# Tuning an antibody Fv against a NusA-like factor

The target is a NusA-like transcription termination signal-binding factor from the DPANN group: MTTLKYDLEVLGYMNYFKRVTKLNPKDCFTAGESIVFFAPEGKAGLAIGKNGQNVALLQDKLKKNIKVMEFGDDAEKLIANYVFPLKPASISISERSGKRIIEIKFNYPRERRSLLANTQTKLKQLKTIVNRYHPEIADLRVLQ

The starting antibody Fv is: VH: EVKLLESGPGLVAPSESLSITCTISGFSLSKSDISWIRQPPGKGLEWLGVISDKGKTTFNSLFKSRLSITRDNSKSQVFLEMDSLQTDDTAMYYCAKLTVALLIGYWGQGTSVTVSS VL: EIVMTQSPKFMSTSIGDRVNITCKATQNVEKNLTWYQQKPGQSPQALIFLAKYRHTGVPARFTGSGSGTDFTLTINNVKSEDLADYFCLQYYSNVYTFGSGTKLEIK

Here is the predicted structure of the unmutated complex.
């Protein structure tokens, strides 16, 4: 028995993404109030469009916030791609009781505040993304 | 549960105007596009038009001069108005919700309109 | 305007048969095509969306194929409950158009 990887709503999102960007997304899912699209490797800029015009059109029509990411093989790359244009001072992995924790540090307090703003909505979304591809990561923390 | 319910006059005299109300429940009208479709007896489906969540309308060119679609988000209602009805406007009239994929995904049960003297 | 030409207009078939219904578009609509089933006295219900994906609860004997301008709905092992009208719909453009319809009768 073959089951669909995506439900009907997500298939609709992926189709509309293709109509707007001319790219087939590698993956798509909802995370809270957002839809996350993984563009083909090297194509995130094309998917976003000049001055973000494609993201704006997608957001207007799909009625959710749009995050376009490039696929990355490891959790550090995924995190770096997510927080761009913020540039972490470090992304480190520690182990506690057999569980892996990722710790993110920024050079400037305003960058840390930006990631943690709005009741940590961005951090919660980032945790969802990391968990989807790296379920061995138990938690993400943003250091002071 | 998504529901749409059409309410119309049933019988209309030729040259008169038609007004049909679509009342919705189970979803936010303020974030939704609503389409109108009709089906004359024994015939196929005719797409009439759509009103976007922002109030922009697009109409089938065959009906454009006679149609008006409006919305009242506070009442969860969408309205179809058609002028100068003739007997060939006799049909079942449906309202339907577009999905986020822009397809007609949820249909009302329809309301029958007969144009006769 | 994108015209959808549907054939056949009428089809009479036997239980167990395989039925093909086609829609042809005057312009490339990519995969933006939905097949609807309308049983007597009912509103249309979606069968297949994006040309090939079955809607929830639709039996596997219904399949959709095609993209661009040529589309086919196939009903394998026709059953008595398949007595209905069938319509395609393109939603590629901002002005939607239905196919002319196919009436399926069961002998």
């Amino acid at each position: 028995m073959t089951t669909l990887k995506y439900d009907l709503e997500v298939l609709g999102y992926m189709n509309y993404f293709k109509r707007v960007t001319k790219l087939n997304p590698k993956d798509c899912f909802t995370a809270g109030e957002s839809i996350v699209f993984f563009a083909p490797e090297g194509k995130a800029g094309l998917a976003i469009g000049k001055n973000g015009q494609n993201v704006a059109l997608l957001q207007d029509k799909l009625k959710k916030n749009i995050k376009v990411m490039e696929f990355g093989d490891d959790a550090e790359k995924l995190i770096a791609n997510y927080v761009f244009p913020l540039k972490p001072a470090s992304i480190s992995i520690s182990e506690r009781s057999g569980k892996r924790i990722i710790e993110i540090k920024f050079n400037y307090p305003r960058e840390r505040r930006s990631l943690l703003a709005n009741t940590q909505t961005k951090l919660k979304q980032l945790k969802t993304i990391v968990n989807r591809y790296h379920p061995e990561i138990a938690d993400l923390r943003v250091l002071q | 549960e998504v529901k749409l319910l059409e309410s119309g006059p049933g019988l209309v005299a030729p040259s008169e105007s038609l007004s049909i109300t679509c009342t919705i429940s189970g979803f936010s009208l303020s974030k939704s596009d609503i389409s109108w479709i009709r089906q004359p007896p024994g015939k196929g489906l005719e797409w009439l038009g759509v009103i976007s969540d922002k109030g922009k309308t697009t109409f089938n060119s065959l009906f454009k001069s006679r149609l008006s679609i409006t919305r009242d988000n506070s009442k969860s209602q969408v309205f179809l108005e058609m002028d100068s009805l003739q007997t060939d406007d006799t049909a079942m009239y449906y309202c339907a919700k577009l999905t986020v994929a822009l397809l007609i995904g949820y249909w009302g049960q329809g309301t029958s309109v007969t144009v006769s003297s | 305007e994108i015209v959808m030409t549907q054939s056949p207009k009428f089809m009479s078939t036997s239980i167990g048969d395989r039925v093909n219904i086609t829609c042809k578009a005057t312009q490339n609509v990519e995969k933006n095509l939905t097949w609807y089933q309308q049983k007597p006295g009912q509103s249309p219900q979606a069968l297949i969306f994006l040309a090939k994906y079955r809607h929830t609860g639709v039996p596997a004997r219904f399949t959709g194929s095609g993209s661009g301008t040529d589309f086919t709905l196939t009903i394998n092992n026709v059953k008595s409950e398949d007595l209905a009208d069938y319509f395609c719909l393109q939603y590629y453009s901002n002005v939607y158009t239905f196919g002319s319809g196919t009436k399926l009768e069961i002998k």

The site is mostly helical. The target's Leu8, Leu11, Gly12, Tyr13 and Tyr16 offer a largely nonpolar surface, with polar Asn15 and Arg19 alongside. A second stretch, Asp60 to Lys63, is rich in charge.

Binder residues carry H: (heavy) or L: (light) and are numbered sequentially along each chain; unprefixed residues are the target's. Each step is compared with the parent, the best design so far. All structures and outcomes are computed predictions, untested by experiment.

## Step 1: H:Leu102Asp and L:Leu50Gly

H:Leu102, in CDR-H3, rests against Tyr16, while L:Leu50, in CDR-L2, lies on Leu11 and Asn15. With these changes, the binder is predicted to fall far short of the parent. No reliable pose emerges. Trading one leucine for a charge and stripping away the other probably costs hydrophobic contact.

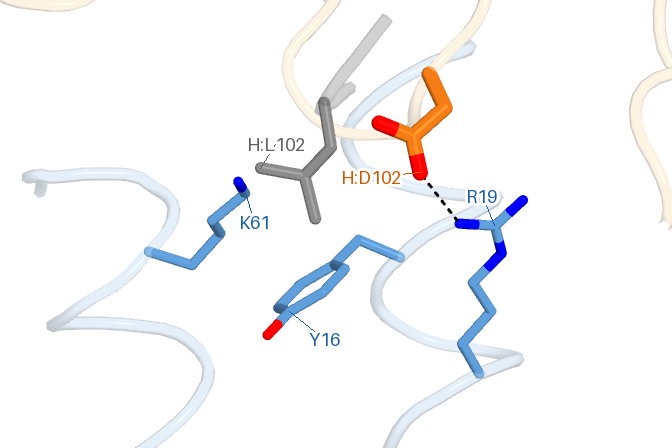
H:Leu102Asp with Tyr16, Arg19 and Lys61, showing the old side chain in gray, the new in orange and target residues in blue. Dashes in these pictures mark polar contacts in a single prediction; the text goes by what most predictions agree on, which may be fewer bonds.

## Step 2: H:Lys31Arg and L:Asn32Tyr

H:Lys31, in CDR-H1, only grazes Lys63; L:Asn32, in CDR-L1, hydrogen-bonds to Asn15 and Arg19. For predicted binding, the pair is highly detrimental. The binder cannot be placed with confidence. Arginine keeps the charge, so the bulkier tyrosine is the likelier difficulty in this setting.

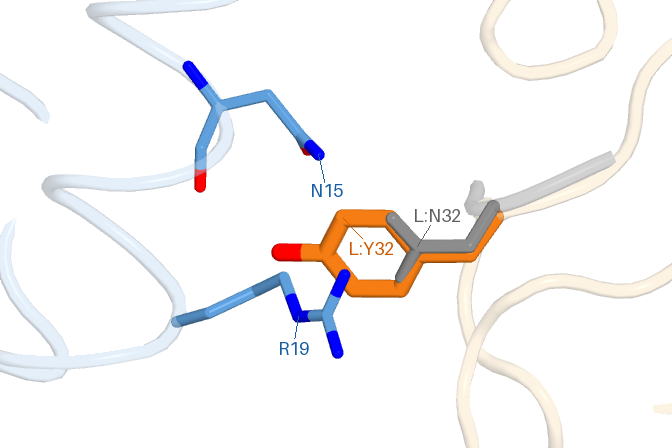
L:Asn32Tyr laid onto the parent's pose, with Asn15 and Arg19.

## Step 3: H:Lys31Arg and L:His55Asn

The same lysine change now accompanies one at L:His55, which leans on Leu8 from CDR-L2. It would seem that the pair raises predicted affinity, and this design becomes the parent.

Both new residues make only marginal contact. Elsewhere, H:Asp33 switches its salt bridge from Lys61 to Lys63, H:Val100 gains Glu9, and H:Lys54 no longer sits close to the like-charged Lys63. Better charge pairing may explain the gain, though neither change can be credited alone.

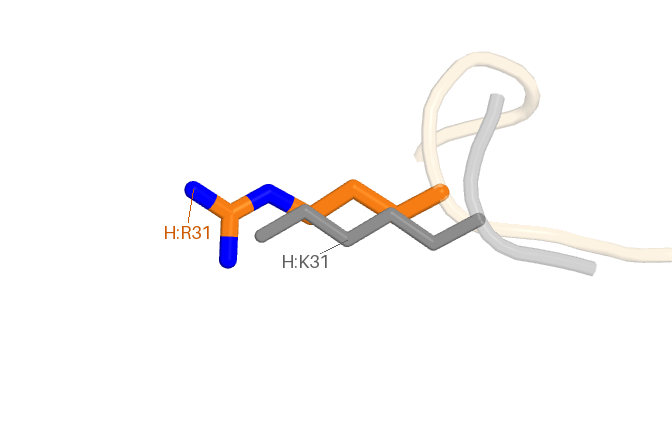
H:Lys31Arg, with no target residue near enough to draw.

## Step 4: H:Val100Thr, L:Leu50Thr and L:Tyr91Lys

H:Val100 nestles against Glu9 and Tyr13, L:Leu50 covers Leu11 and Asn15, and L:Tyr91, in CDR-L3, has a backbone hydrogen bond with Arg19. The predicted verdict is a large loss, with no dependable pose. The threonines bring hydroxyls to nonpolar contacts, and the lysine may repel Arg19; any of these could be responsible.

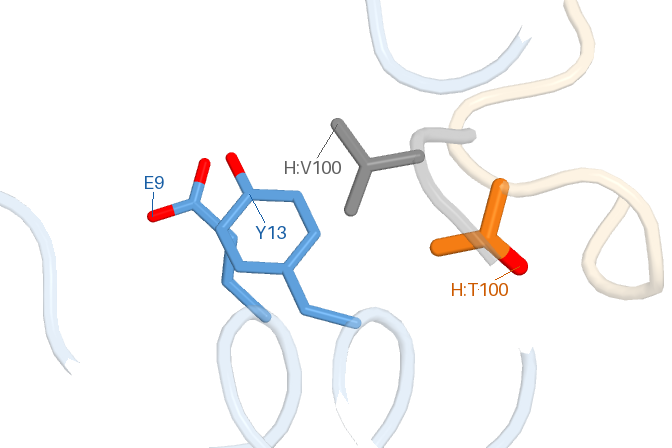
H:Val100Thr laid onto the parent's pose, with Glu9 and Tyr13.

## Step 5: L:Asn32Tyr and L:Val95Pro

L:Asn32 now hydrogen-bonds to Asn15 and lies against Arg19, while L:Val95, in CDR-L3, has no lasting target contact. The variant is expected to bind much more weakly than the parent.

The tyrosine bonds to Asn15's backbone and still meets Arg19; the proline makes no steady contact. H:Val100 loses Glu9 and L:Leu50 loses Leu11, but these shifts hardly explain so large a drop.

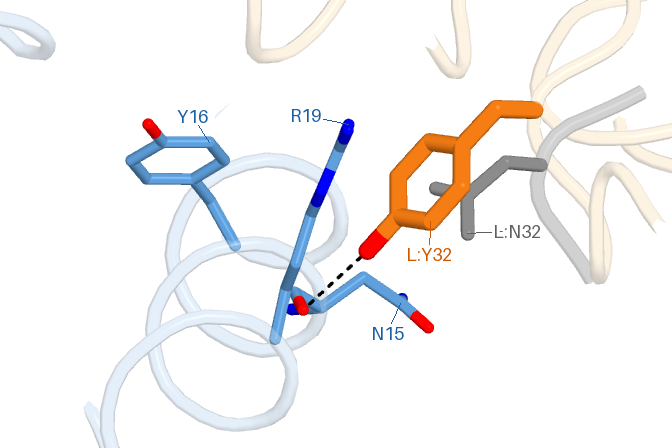
L:Asn32Tyr with Asn15, Tyr16 and Arg19.

## Step 6: L:Asn32Tyr, L:Tyr53Asn and L:Tyr91Phe

L:Asn32 meets Asn15 and Arg19, L:Tyr53 in CDR-L2 covers Leu8 and Leu11, and L:Tyr91 has its backbone bond with Arg19. As far as modelled binding goes, the trio is very harmful, and the pose is uncertain. Removing an aromatic ring from two leucines is one plausible cause, but L:Asn32Tyr has already featured in two losses.

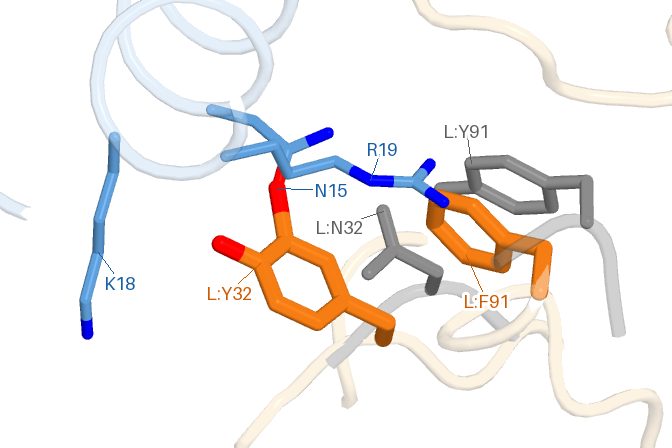
L:Asn32Tyr and L:Tyr91Phe with Asn15, Lys18 and Arg19.

## Step 7: H:Arg31Lys, L:Asn32Asp and L:Lys52Gln

H:Arg31 brushes Lys63, L:Asn32 engages Asn15 and Arg19, and L:Lys52, in CDR-L2, has no steady partner. These changes appear to leave predicted affinity lower.

The aspartate keeps a hydrogen bond to Asn15 and forms a salt bridge with Arg19. The restored lysine skims Glu33 and Lys63, and the glutamine stays unengaged. The contacts do not explain the decline: a new salt bridge is no guarantee of improvement.

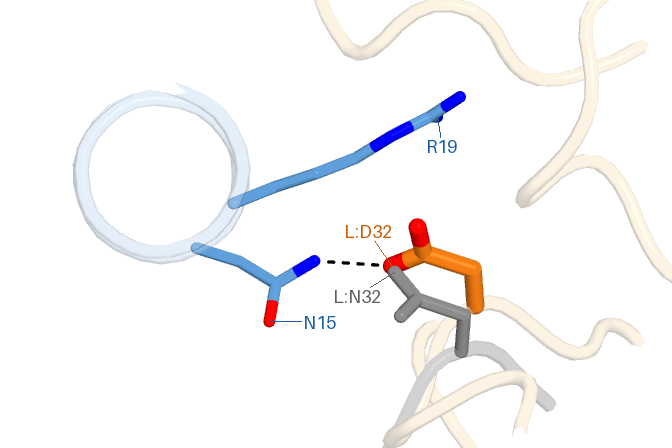
L:Asn32Asp with Asn15 and Arg19.

## Step 8: H:Val100Met, L:Glu30Trp and L:Asn55Gln

H:Val100 sits on Glu9 and Tyr13, while L:Glu30 in CDR-L1 and L:Asn55 lightly touch Arg19 and Leu8, respectively. The computed verdict is neutral, and the parent stays.

Methionine reaches Leu8 and Glu9, and H:Leu102 picks up Lys61. The tryptophan finds no stable contact, and the glutamine still only grazes Leu8. H:100 seems to tolerate a longer nonpolar side chain.

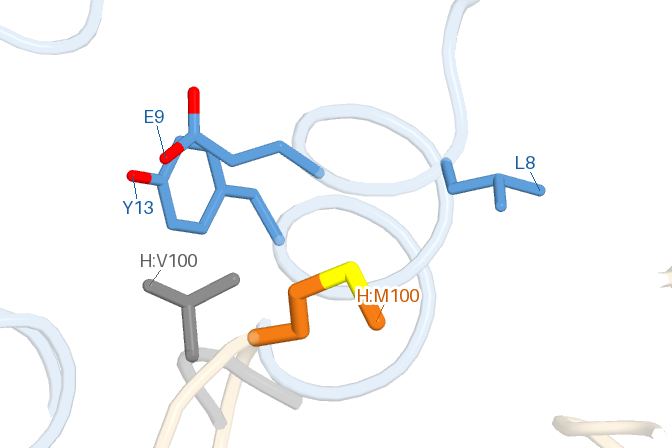
H:Val100Met with Leu8, Glu9 and Tyr13.

## Step 9: H:Ala101Leu and L:Asn55Ser

H:Ala101, in CDR-H3, fits against Gly12, and L:Asn55 is at the edge of Leu8. With both changes included, the binder is predicted to underperform the parent. Each new residue keeps the same partner, so the contacts give no clear reason. Glycine lets a binder approach the helix closely, and leucine may be too bulky there.

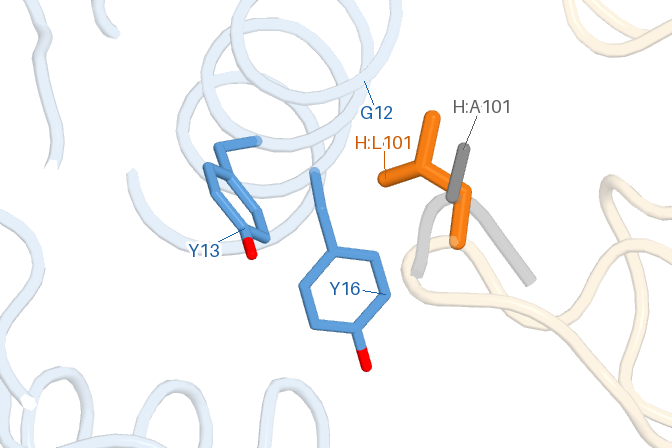
H:Ala101Leu with Gly12, Tyr13 and Tyr16.

## Step 10: H:Leu102Ile, L:Lys31Asn and L:Asn32Tyr

H:Leu102 rests on Tyr16, L:Lys31 has no regular contact, and L:Asn32 meets Asn15 and Arg19. For predicted binding, the combination is beneficial, and it becomes the parent.

L:Asn31 and L:Tyr32 both hydrogen-bond to Asn15, with the tyrosine also lying against Arg19. The isoleucine merely brushes Leu8. H:Val100 gains Leu62 and loses Glu9, L:Phe49 gains Leu11, and L:Tyr92 settles against Arg19.

After three losses involving L:Tyr32, its value evidently depends on its company. Replacing the neighboring lysine adds a hydrogen bond and removes positive charge near Arg19, which may help, although the isoleucine could also contribute.

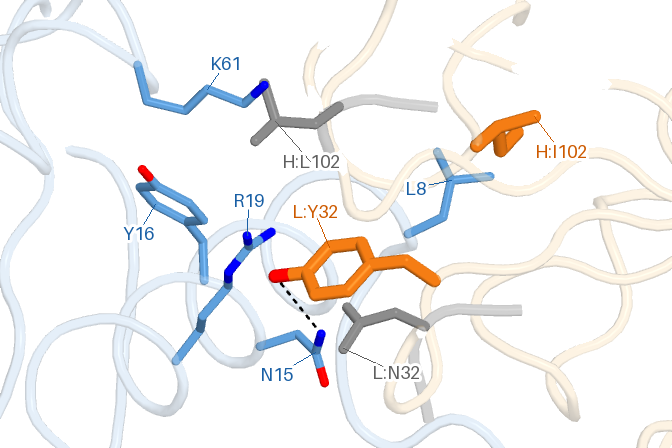
L:Asn32Tyr and H:Leu102Ile with Leu8, Asn15, Tyr16, Arg19 and Lys61.

## Step 11: H:Asp53Gln and H:Val100Asn

H:Asp53, in CDR-H2, lies against Lys63 and forms a salt bridge with it; H:Val100 contacts Gly12 and Leu62. The pair seems to leave predicted affinity far lower, and no convincing pose remains. A charge pair is removed and a nonpolar contact turns polar. The latter echoes step 4, though neither step isolates it.

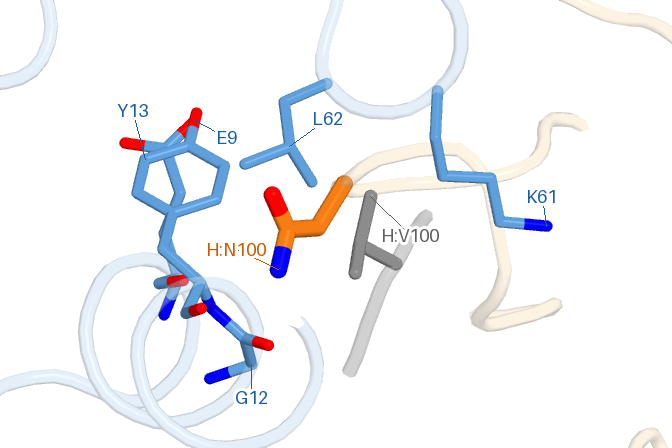
H:Val100Asn laid onto the parent's pose, with Glu9, Gly12, Tyr13, Lys61 and Leu62.

## Step 12: H:Leu103Gly, L:Ser93Glu and L:Val95Pro

H:Leu103 in CDR-H3 and the two CDR-L3 residues all lack steady target contacts. The modelled verdict is a gain, making this the new parent.

The replacements make no steady contacts either, yet H:Val100 adds Tyr13, Tyr16 and Lys61. Glycine and proline alter backbone flexibility, so the loops may seat the valine better. The proline also appeared in the step 5 loss, and its own contribution is unknown.

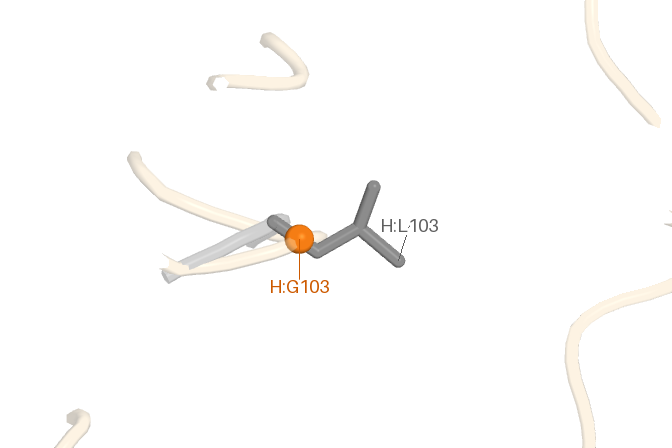
H:Leu103Gly, with no target residue within drawing range.

## Step 13: H:Asp33Tyr, L:Tyr92Glu and L:Tyr96Phe

H:Asp33, in CDR-H1, pairs with Lys63. L:Tyr92 lies along Arg19 and shares a backbone hydrogen bond with it, while L:Tyr96 grazes Lys61. This variant is expected to trail the parent badly, and its placement is unreliable. Losing both a salt bridge and an aromatic surface probably outweighs any attraction between glutamate and Arg19.

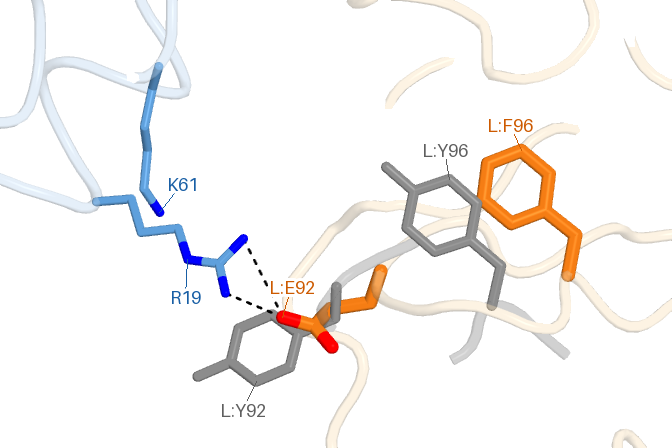
L:Tyr92Glu and L:Tyr96Phe with Arg19 and Lys61.

## Step 14: H:Asp53Asn, L:Phe49Tyr and L:Thr56Asn

H:Asp53 pairs with Lys63, the framework residue L:Phe49 covers Leu8 and Leu11, and L:Thr56 just reaches Leu8. For predicted binding, the set is neutral, so the parent is retained.

H:Asn53 stays against Lys63, with a hydrogen bond replacing the salt bridge. L:Tyr49 keeps only Leu8, L:Asn56 loses contact, and H:Ile102 closes in on Leu8. These exchanges may roughly cancel, suggesting that charge at H:53 is not essential.

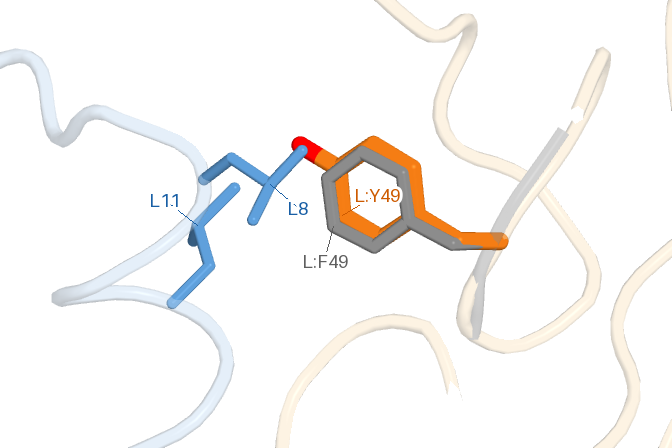
L:Phe49Tyr with Leu8 and Leu11.

## The resulting design

The best design comes from step 12 and is predicted to bind far better than the start, with a confidently modelled interface. It carries H:Lys31Arg, H:Leu102Ile, H:Leu103Gly, L:Lys31Asn, L:Asn32Tyr, L:His55Asn, L:Ser93Glu and L:Val95Pro.

Its sequence is: VH: EVKLLESGPGLVAPSESLSITCTISGFSLSRSDISWIRQPPGKGLEWLGVISDKGKTTFNSLFKSRLSITRDNSKSQVFLEMDSLQTDDTAMYYCAKLTVAIGIGYWGQGTSVTVSS VL: EIVMTQSPKFMSTSIGDRVNITCKATQNVENYLTWYQQKPGQSPQALIFLAKYRNTGVPARFTGSGSGTDFTLTINNVKSEDLADYFCLQYYENPYTFGSGTKLEIK

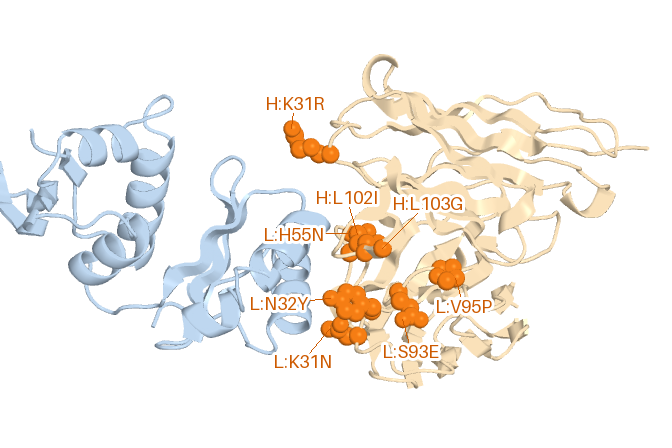
The whole final complex, with the target pale blue, the binder pale orange and side chains that differ from the start as orange spheres.

## What this target wants

The predictions favor a nonpolar residue at H:100, where valine reaches Gly12, Tyr13, Tyr16, Lys61 and Leu62, with a small neighbor at H:101. Aromatic L:Phe49 and L:Tyr53 cover the target's exposed leucines, and L:Leu50 rests on Asn15.

Asn15 suits hydrogen-bonding partners at L:31 and L:32, while Arg19 suits tyrosines at L:32 and L:92. L:Tyr32 is favored only alongside L:Asn31 and H:Ile102. Lys63 pairs with aspartates at H:33 and H:53, though asparagine appears acceptable at the latter.

Since changes always come in groups, the cautions are inferences. The predictions disfavor polar residues at H:100, charge at H:102, bulk at H:101, shrinking L:Leu50 or L:Tyr53, and giving up H:Asp33 or L:Tyr92. They also give no support to adding acids simply to pair with Arg19.